# A minibinder against a prolyl 4-hydroxylase domain protein

The target was the prolyl 4-hydroxylase alpha subunit Fe(2+) 2OG dioxygenase domain-containing protein.

Target sequence: MREIKEYEYPFQKDNTELEVEILNATAPVPDSYLERSEHCHIAQWYSYPQKIRKFIEWIEETTDAKVKDLWGVWYRDDGGLKWHTHKGDFRYSFVYYIKVPEGSSSIYFSEDPETTEPTFFHPNQGICVVWDSDFPHSVPPGKHKGRCVLSGNLK

Starting binder: GFEELAERAIARLEAALDEARGDDTSDTVSEEVIEEILAAFRRVIREAGLGDFLKKQPDPIGPIPGVPITVEQMKKNIKLLVENVIDDAKAAQ

Every structure and binding outcome described here was computed rather than measured.

## Helix 4 and the binder's loop

The first variant carried L81→F and D88→E in the binder's helix 4, where L81 had rested against target S47 and D88 had formed a salt bridge with target R53. It ranked worse than the starting design, which remained the parent sequence. No reliable complex emerged, so any crowding by the larger side chains was conjecture.

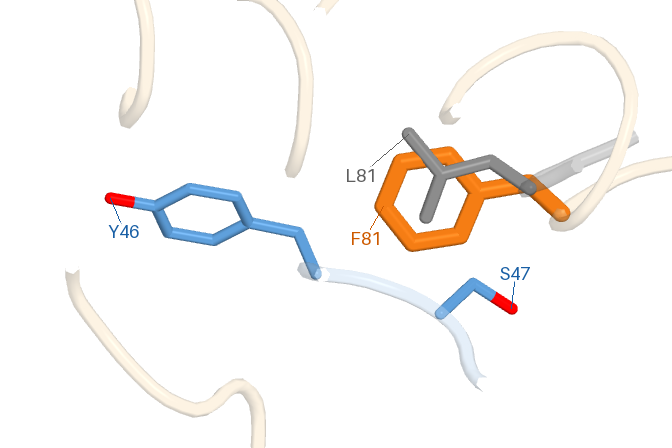
Binder L81→F near target Y46 and S47, with the old side chain in gray, the new one in orange and target residues in blue. In every panel, a dashed line is a polar contact in that particular model; some don't hold up in repeat predictions, and the text doesn't count them.

Next came D59→N, I64→L and M74→R. Binder I64, in the loop, had packed against target I42 and W71, while D59 had grazed target W45 and Y48, and M74 target Y46. This variant was predicted to bind far more weakly. Its placement was uncertain, leaving the two charge changes and the altered branching at 64 all under suspicion.

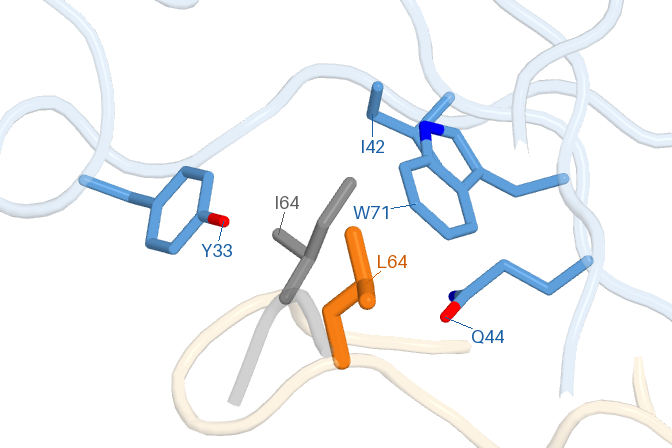
Binder I64→L among target Y33, I42, Q44 and W71, with the variant laid onto the parent's pose.

I34→M, M74→L and D87→N were tried together. Binder I34, in helix 2, had leaned on target Y46, which M74 only brushed, and D87 had lain at the fringe of target Q50. The variant ranked far worse. Without a dependable model, I could only suspect that reshaping two neighbors of that tyrosine had spoiled the fit.

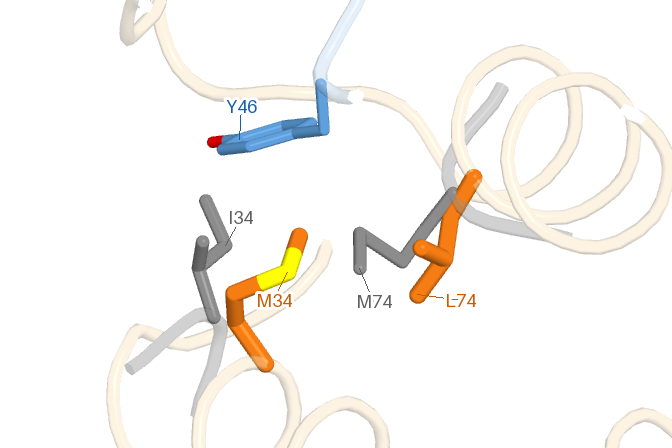
Binder I34→M and M74→L beside target Y46.

Another variant combined P65→A, V67→I and L81→V. Binder P65 had lacked a steady partner, V67 had touched target Q44, and L81 had covered target S47. The set was predicted to be strongly deleterious and gave no trustworthy pose. Removing a proline may have loosened the loop, and valine generally suits a helix less well than leucine.

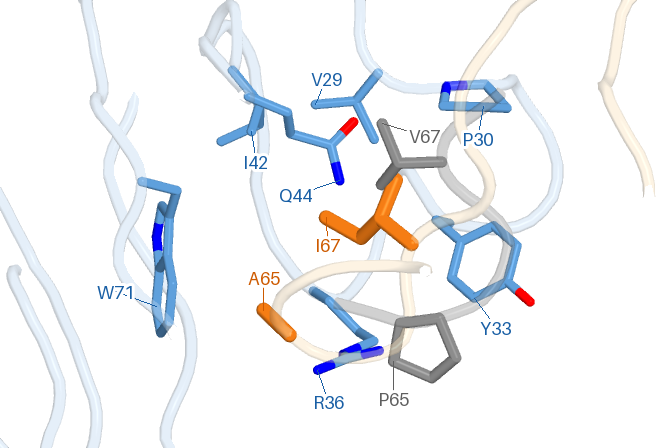
Binder V67→I and P65→A, with target P30, Y33, Q44 and W71 among the residues drawn.

## Along target Q44 to P49

L80→K, L81→T and N84→H altered one face of helix 4. The leucines had met target P49 and S47, respectively, while N84 had hydrogen-bonded to target S47 and the backbone of Y48. The variant was far inferior by the score and could not be placed with confidence. Exchanging two nonpolar contacts and a compact amide together probably left this face poorly matched.

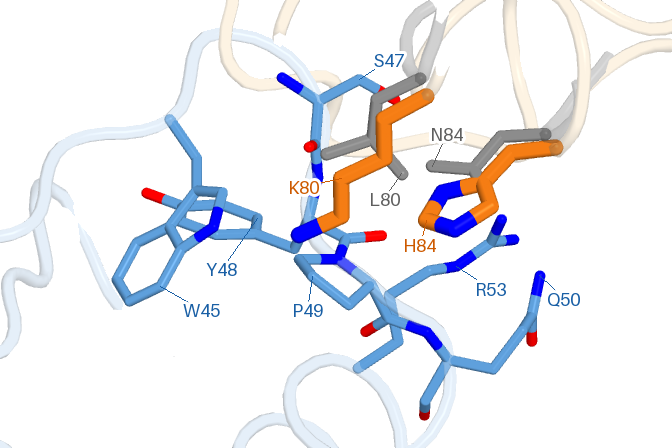
Binder N84→H and L80→K near target S47, Y48 and P49, with the variant laid onto the parent's pose.

I61→P came with K76→F and N77→F. Binder I61 had packed against target Q44 and Y46, and K76 and N77 had hydrogen-bonded to the backbone of target N24 and Y46, respectively. Binding was predicted to be far weaker, with no well-defined complex. A phenylalanine side chain could have made neither hydrogen bond, which plausibly contributed.

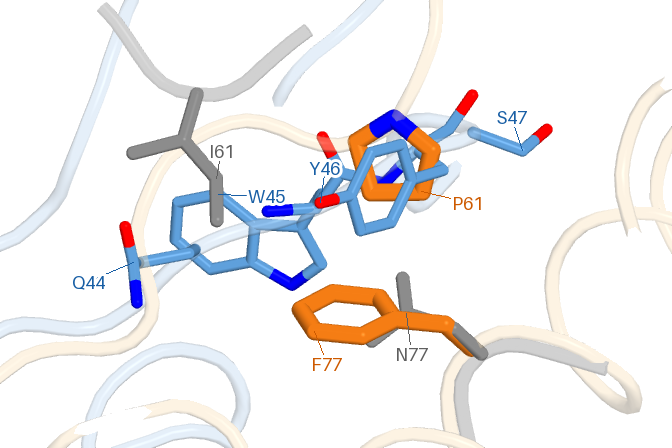
Binder N77→F and I61→P along target Q44 to S47, with the variant laid onto the parent's pose.

L38→S, V67→M and L81→Q replaced the binder residues lying against target Y46, Q44 and S47, respectively. The variant ranked worse, and its binding mode was unresolved. Serine and glutamine offered less nonpolar surface than the leucines, one possible cause.

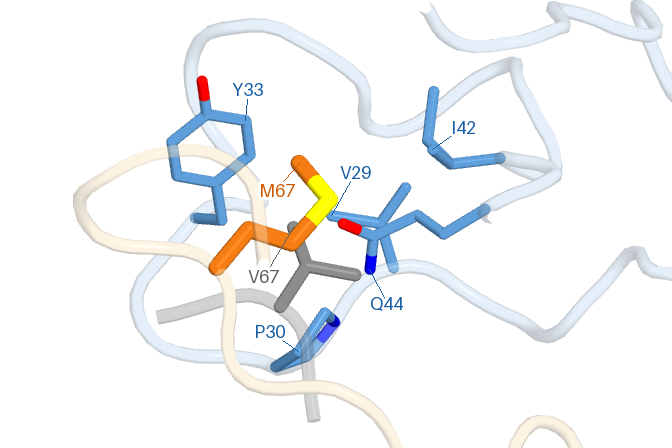
Binder V67→M near target P30, Y33 and Q44.

I64→L and L81→V were then paired, changing the binder's contacts with target I42 and W71 and with target S47. The pair was predicted to be strongly deleterious, again without a credible pose. Both replacements preserved hydrophobicity, suggesting that shape mattered in at least one of the two places.

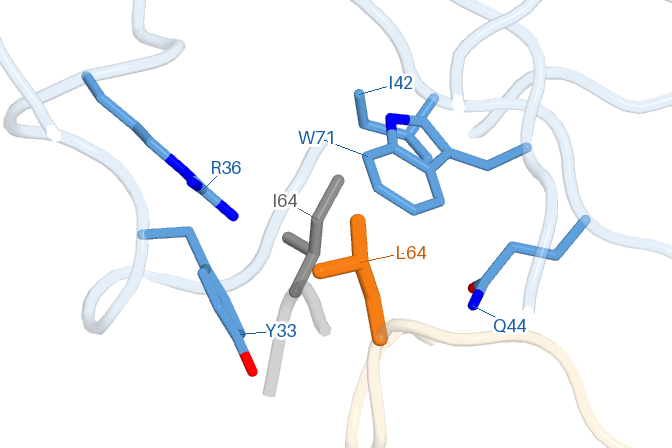
Binder I64→L facing target Y33, I42 and W71.

## The loop against the target's strands

P60→V, P63→D and L81→K followed. Binder P60 had made no lasting contact, P63 had sat against target D69 and W71, and L81 against target S47. The variant ranked far worse, and no convincing complex was found. An aspartate beside target D69 may have been repelled, although the lost prolines or the new lysine could also have been responsible.

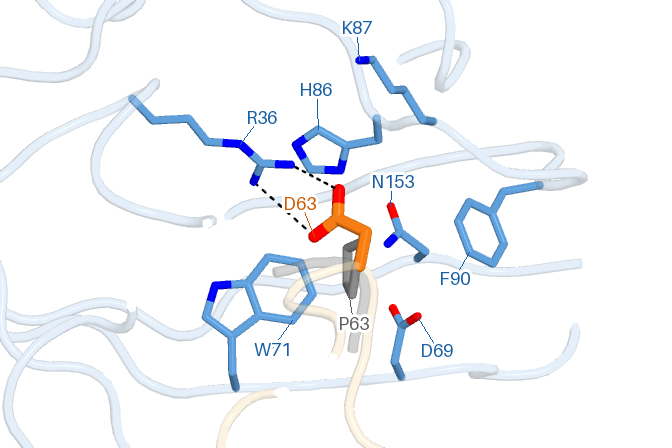
Binder P63→D near target D69, W71 and K87.

I34→V, P58→R and I64→M were introduced together. Binder I34 had touched target Y46, P58 target Y46 and S47, and I64 target I42 and W71. This variant was predicted to bind more tightly and became the parent sequence. V34 kept its contact, R58 formed a salt bridge with target E60, and M64 retained both partners while adding a backbone hydrogen bond to target Q44. Binder I61 now reached target I56, V67 and D69. The loop seemed to have reseated, perhaps helped by flexible, unbranched methionine, though no single replacement could be credited.

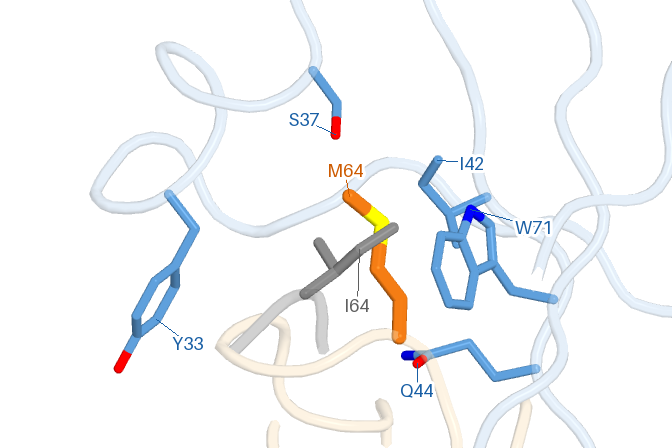
Binder I64→M among target Y33, I42, Q44 and W71.

The new parent received L38→M, G66→D and I69→K. Binder L38 and I69 had both packed against target Y46, and G66 had skimmed target Y33. The variant was far inferior by the score. M38 and K69 still reached the tyrosine, but D66 found no stable partner, and binder V67 and P68 lost their backbone hydrogen bonds to target Q44. Binder K76 shifted from target N24 to A25 and T26. Losing glycine's conformational freedom may have pulled the loop out of position.

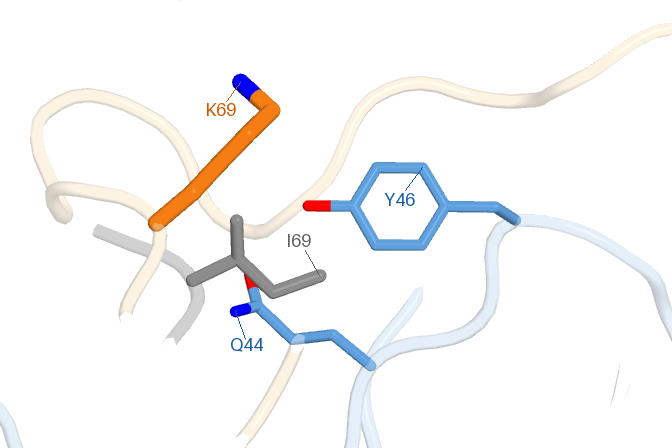
Binder I69→K beside target Q44 and Y46.

R58→G and G62→H came next. Binder R58 had paired with target E60, and G62 had made backbone-to-backbone hydrogen bonds with target K68 and L70. The combination ranked better and was carried forward. G58 gave up the salt bridge, which was apparently dispensable, and H62 kept the backbone pairing. Binder Q73 gained contact with target T26 and L80 with target Y48, while N77 stopped packing on target Y46. These small shifts did not clearly explain the gain.

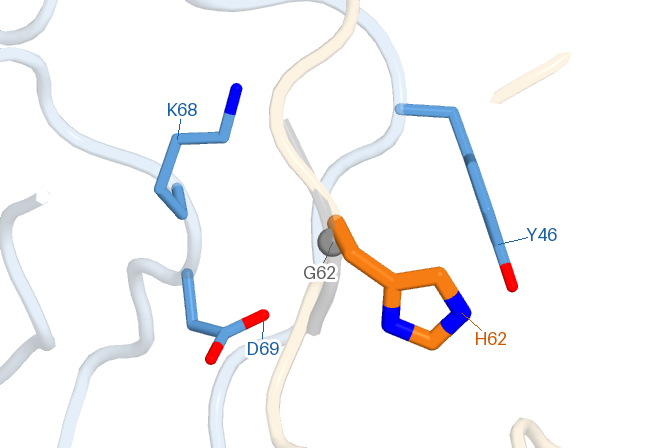
Binder G62→H near target Y46, K68 and D69.

I61→P, H62→G and N77→H were tested on that parent. Binder I61 had nestled among target Y48, I56, V67 and D69, with its backbone bonded to Y48, and H62 had paired with target K68 and L70. N77 had touched target W45 and hydrogen-bonded to the backbone of Q44 and Y46. The variant was predicted to bind far more weakly. Yet all three positions kept their partners, G62 and H77 added contacts, and only binder Q73's packing on target Q44 disappeared. The contacts did not account for so large a drop.

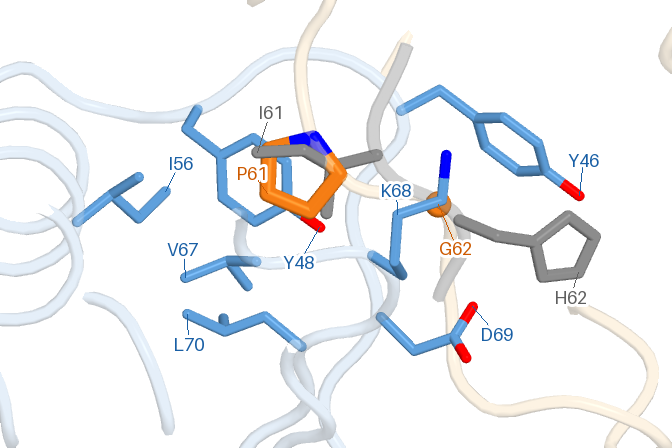
Binder I61→P and H62→G against target Y48, I56 and V67 to L70.

E31→D was combined with I61→R. Binder E31 had been marginally in contact with target Y46, whereas I61 had occupied the largely nonpolar site formed by target Y48, I56, V67 and D69. The pair was predicted to be strongly deleterious. D31 had no steady contact, R61 merely brushed target W45 and Y48, and binder H62 lost its bond to target L70. A restored salt bridge from binder D88 to target R53 did not compensate. Most likely the long, charged arginine suited the site poorly and dislodged the neighboring backbone.

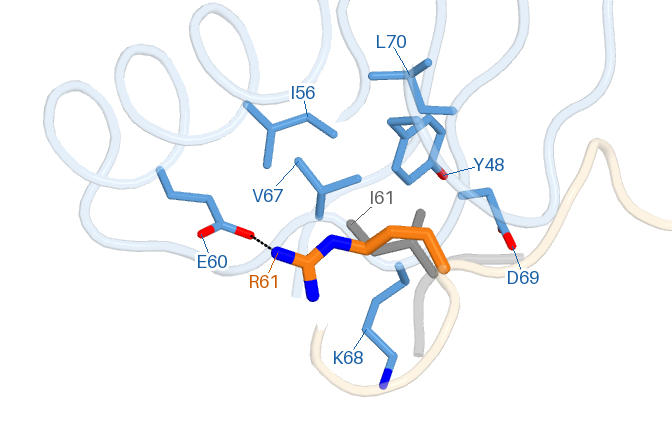
Binder I61→R near target Y48, I56, V67 and D69.

## The helices and the target's exposed backbone

F41→Y, F53→L and D87→N changed binder positions in helices 2, 3 and 4, none of which had consistently touched the target. The variant was superior by the score and became the parent sequence. The new residues made no steady contacts either, but salt bridges appeared from binder D59 to target K68 and from binder D88 to target R53, while Q73 left target T26. Any benefit was presumably indirect, through helix packing or charge. D87→N had also appeared in a much poorer variant, so its own contribution was unclear.

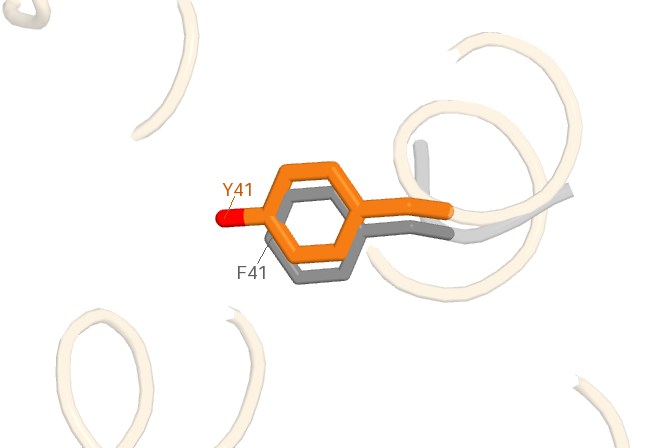
Binder F41→Y, with no target residue close enough to be drawn.

P65→S, K76→Q and N77→D followed. Binder P65 by now lay against target D69 and W71, K76 bonded to the backbone of target N24, and N77 to that of target Q44 and Y46. The variant ranked far worse. S65 lost its contacts, Q76 scarcely reached N24, and D77 still touched target W45 and Y46 but without the hydrogen bonds. The loop's polar links to target K68 also vanished. Aspartate lacks asparagine's side-chain hydrogen-bond donor, which may explain part of the loss.

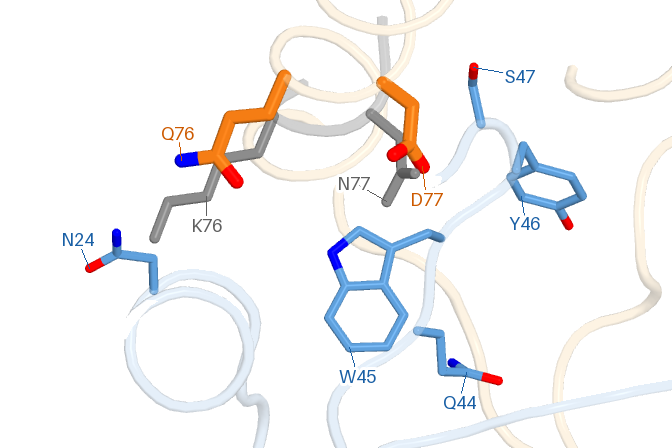
Binder N77→D and K76→Q near target N24 and Q44 to S47.

P68→I, N77→L and D88→E altered the binder's contact with target Y33, its hydrogen bonds to the target Q44 and Y46 backbone, and its salt bridge with target R53, respectively. The variant was predicted to bind far more weakly and had no reliable pose. Leucine could not supply the amide's hydrogen bonds, though the other replacements may have shared the blame.

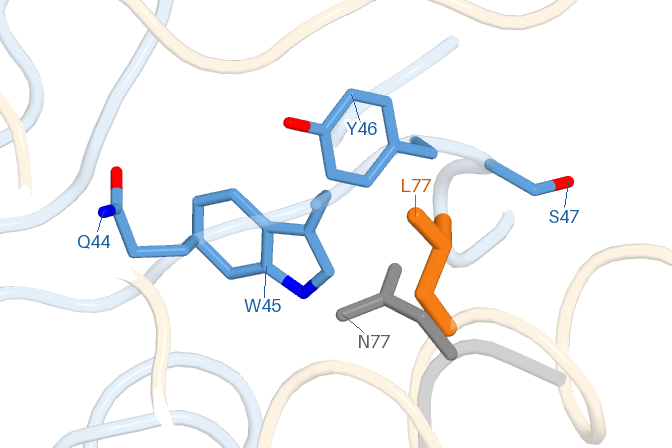
Binder N77→L along target Q44 to S47, with the variant laid onto the parent's pose.

## The interface as a whole

The best design carried I34→V, F41→Y, F53→L, P58→G, G62→H, I64→M and D87→N. It ranked far better than the start, and its interface was predicted with confidence.

Final binder: GFEELAERAIARLEAALDEARGDDTSDTVSEEVVEEILAAYRRVIREAGLGDLLKKQGDPIHPMPGVPITVEQMKKNIKLLVENVINDAKAAQ

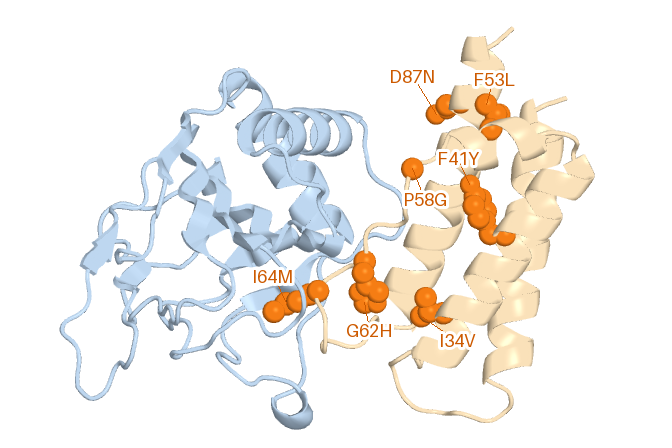
The final complex, with the target in pale blue, the binder in pale orange and side chains that differ from the start as orange spheres.

The predictions favored a binder that surrounded target Y46 with nonpolar side chains, here V34, L38, P63 and I69. In the loop, they favored isoleucine at 61 against target Y48, I56 and V67, methionine at 64 against target I42 and W71, and backbone hydrogen bonds to target Q44, K68 and L70. Along helix 4, they favored leucines at 80 and 81 over target P49 and S47, with K76, N77 and N84 bonding to exposed target backbone. Aspartates at binder 59 and 88 complemented target K68 and R53.

The predictions disfavored every variant that replaced binder I61, N77 or L81, put leucine at 64, or removed the prolines at 63, 65 or 68. Since replacements always came in groups, these were patterns rather than isolated effects. On that evidence, the changes to avoid were charge in the nonpolar site around binder 61, loss of the amide at 77, and anything that disturbed the loop's backbone pairing with the target.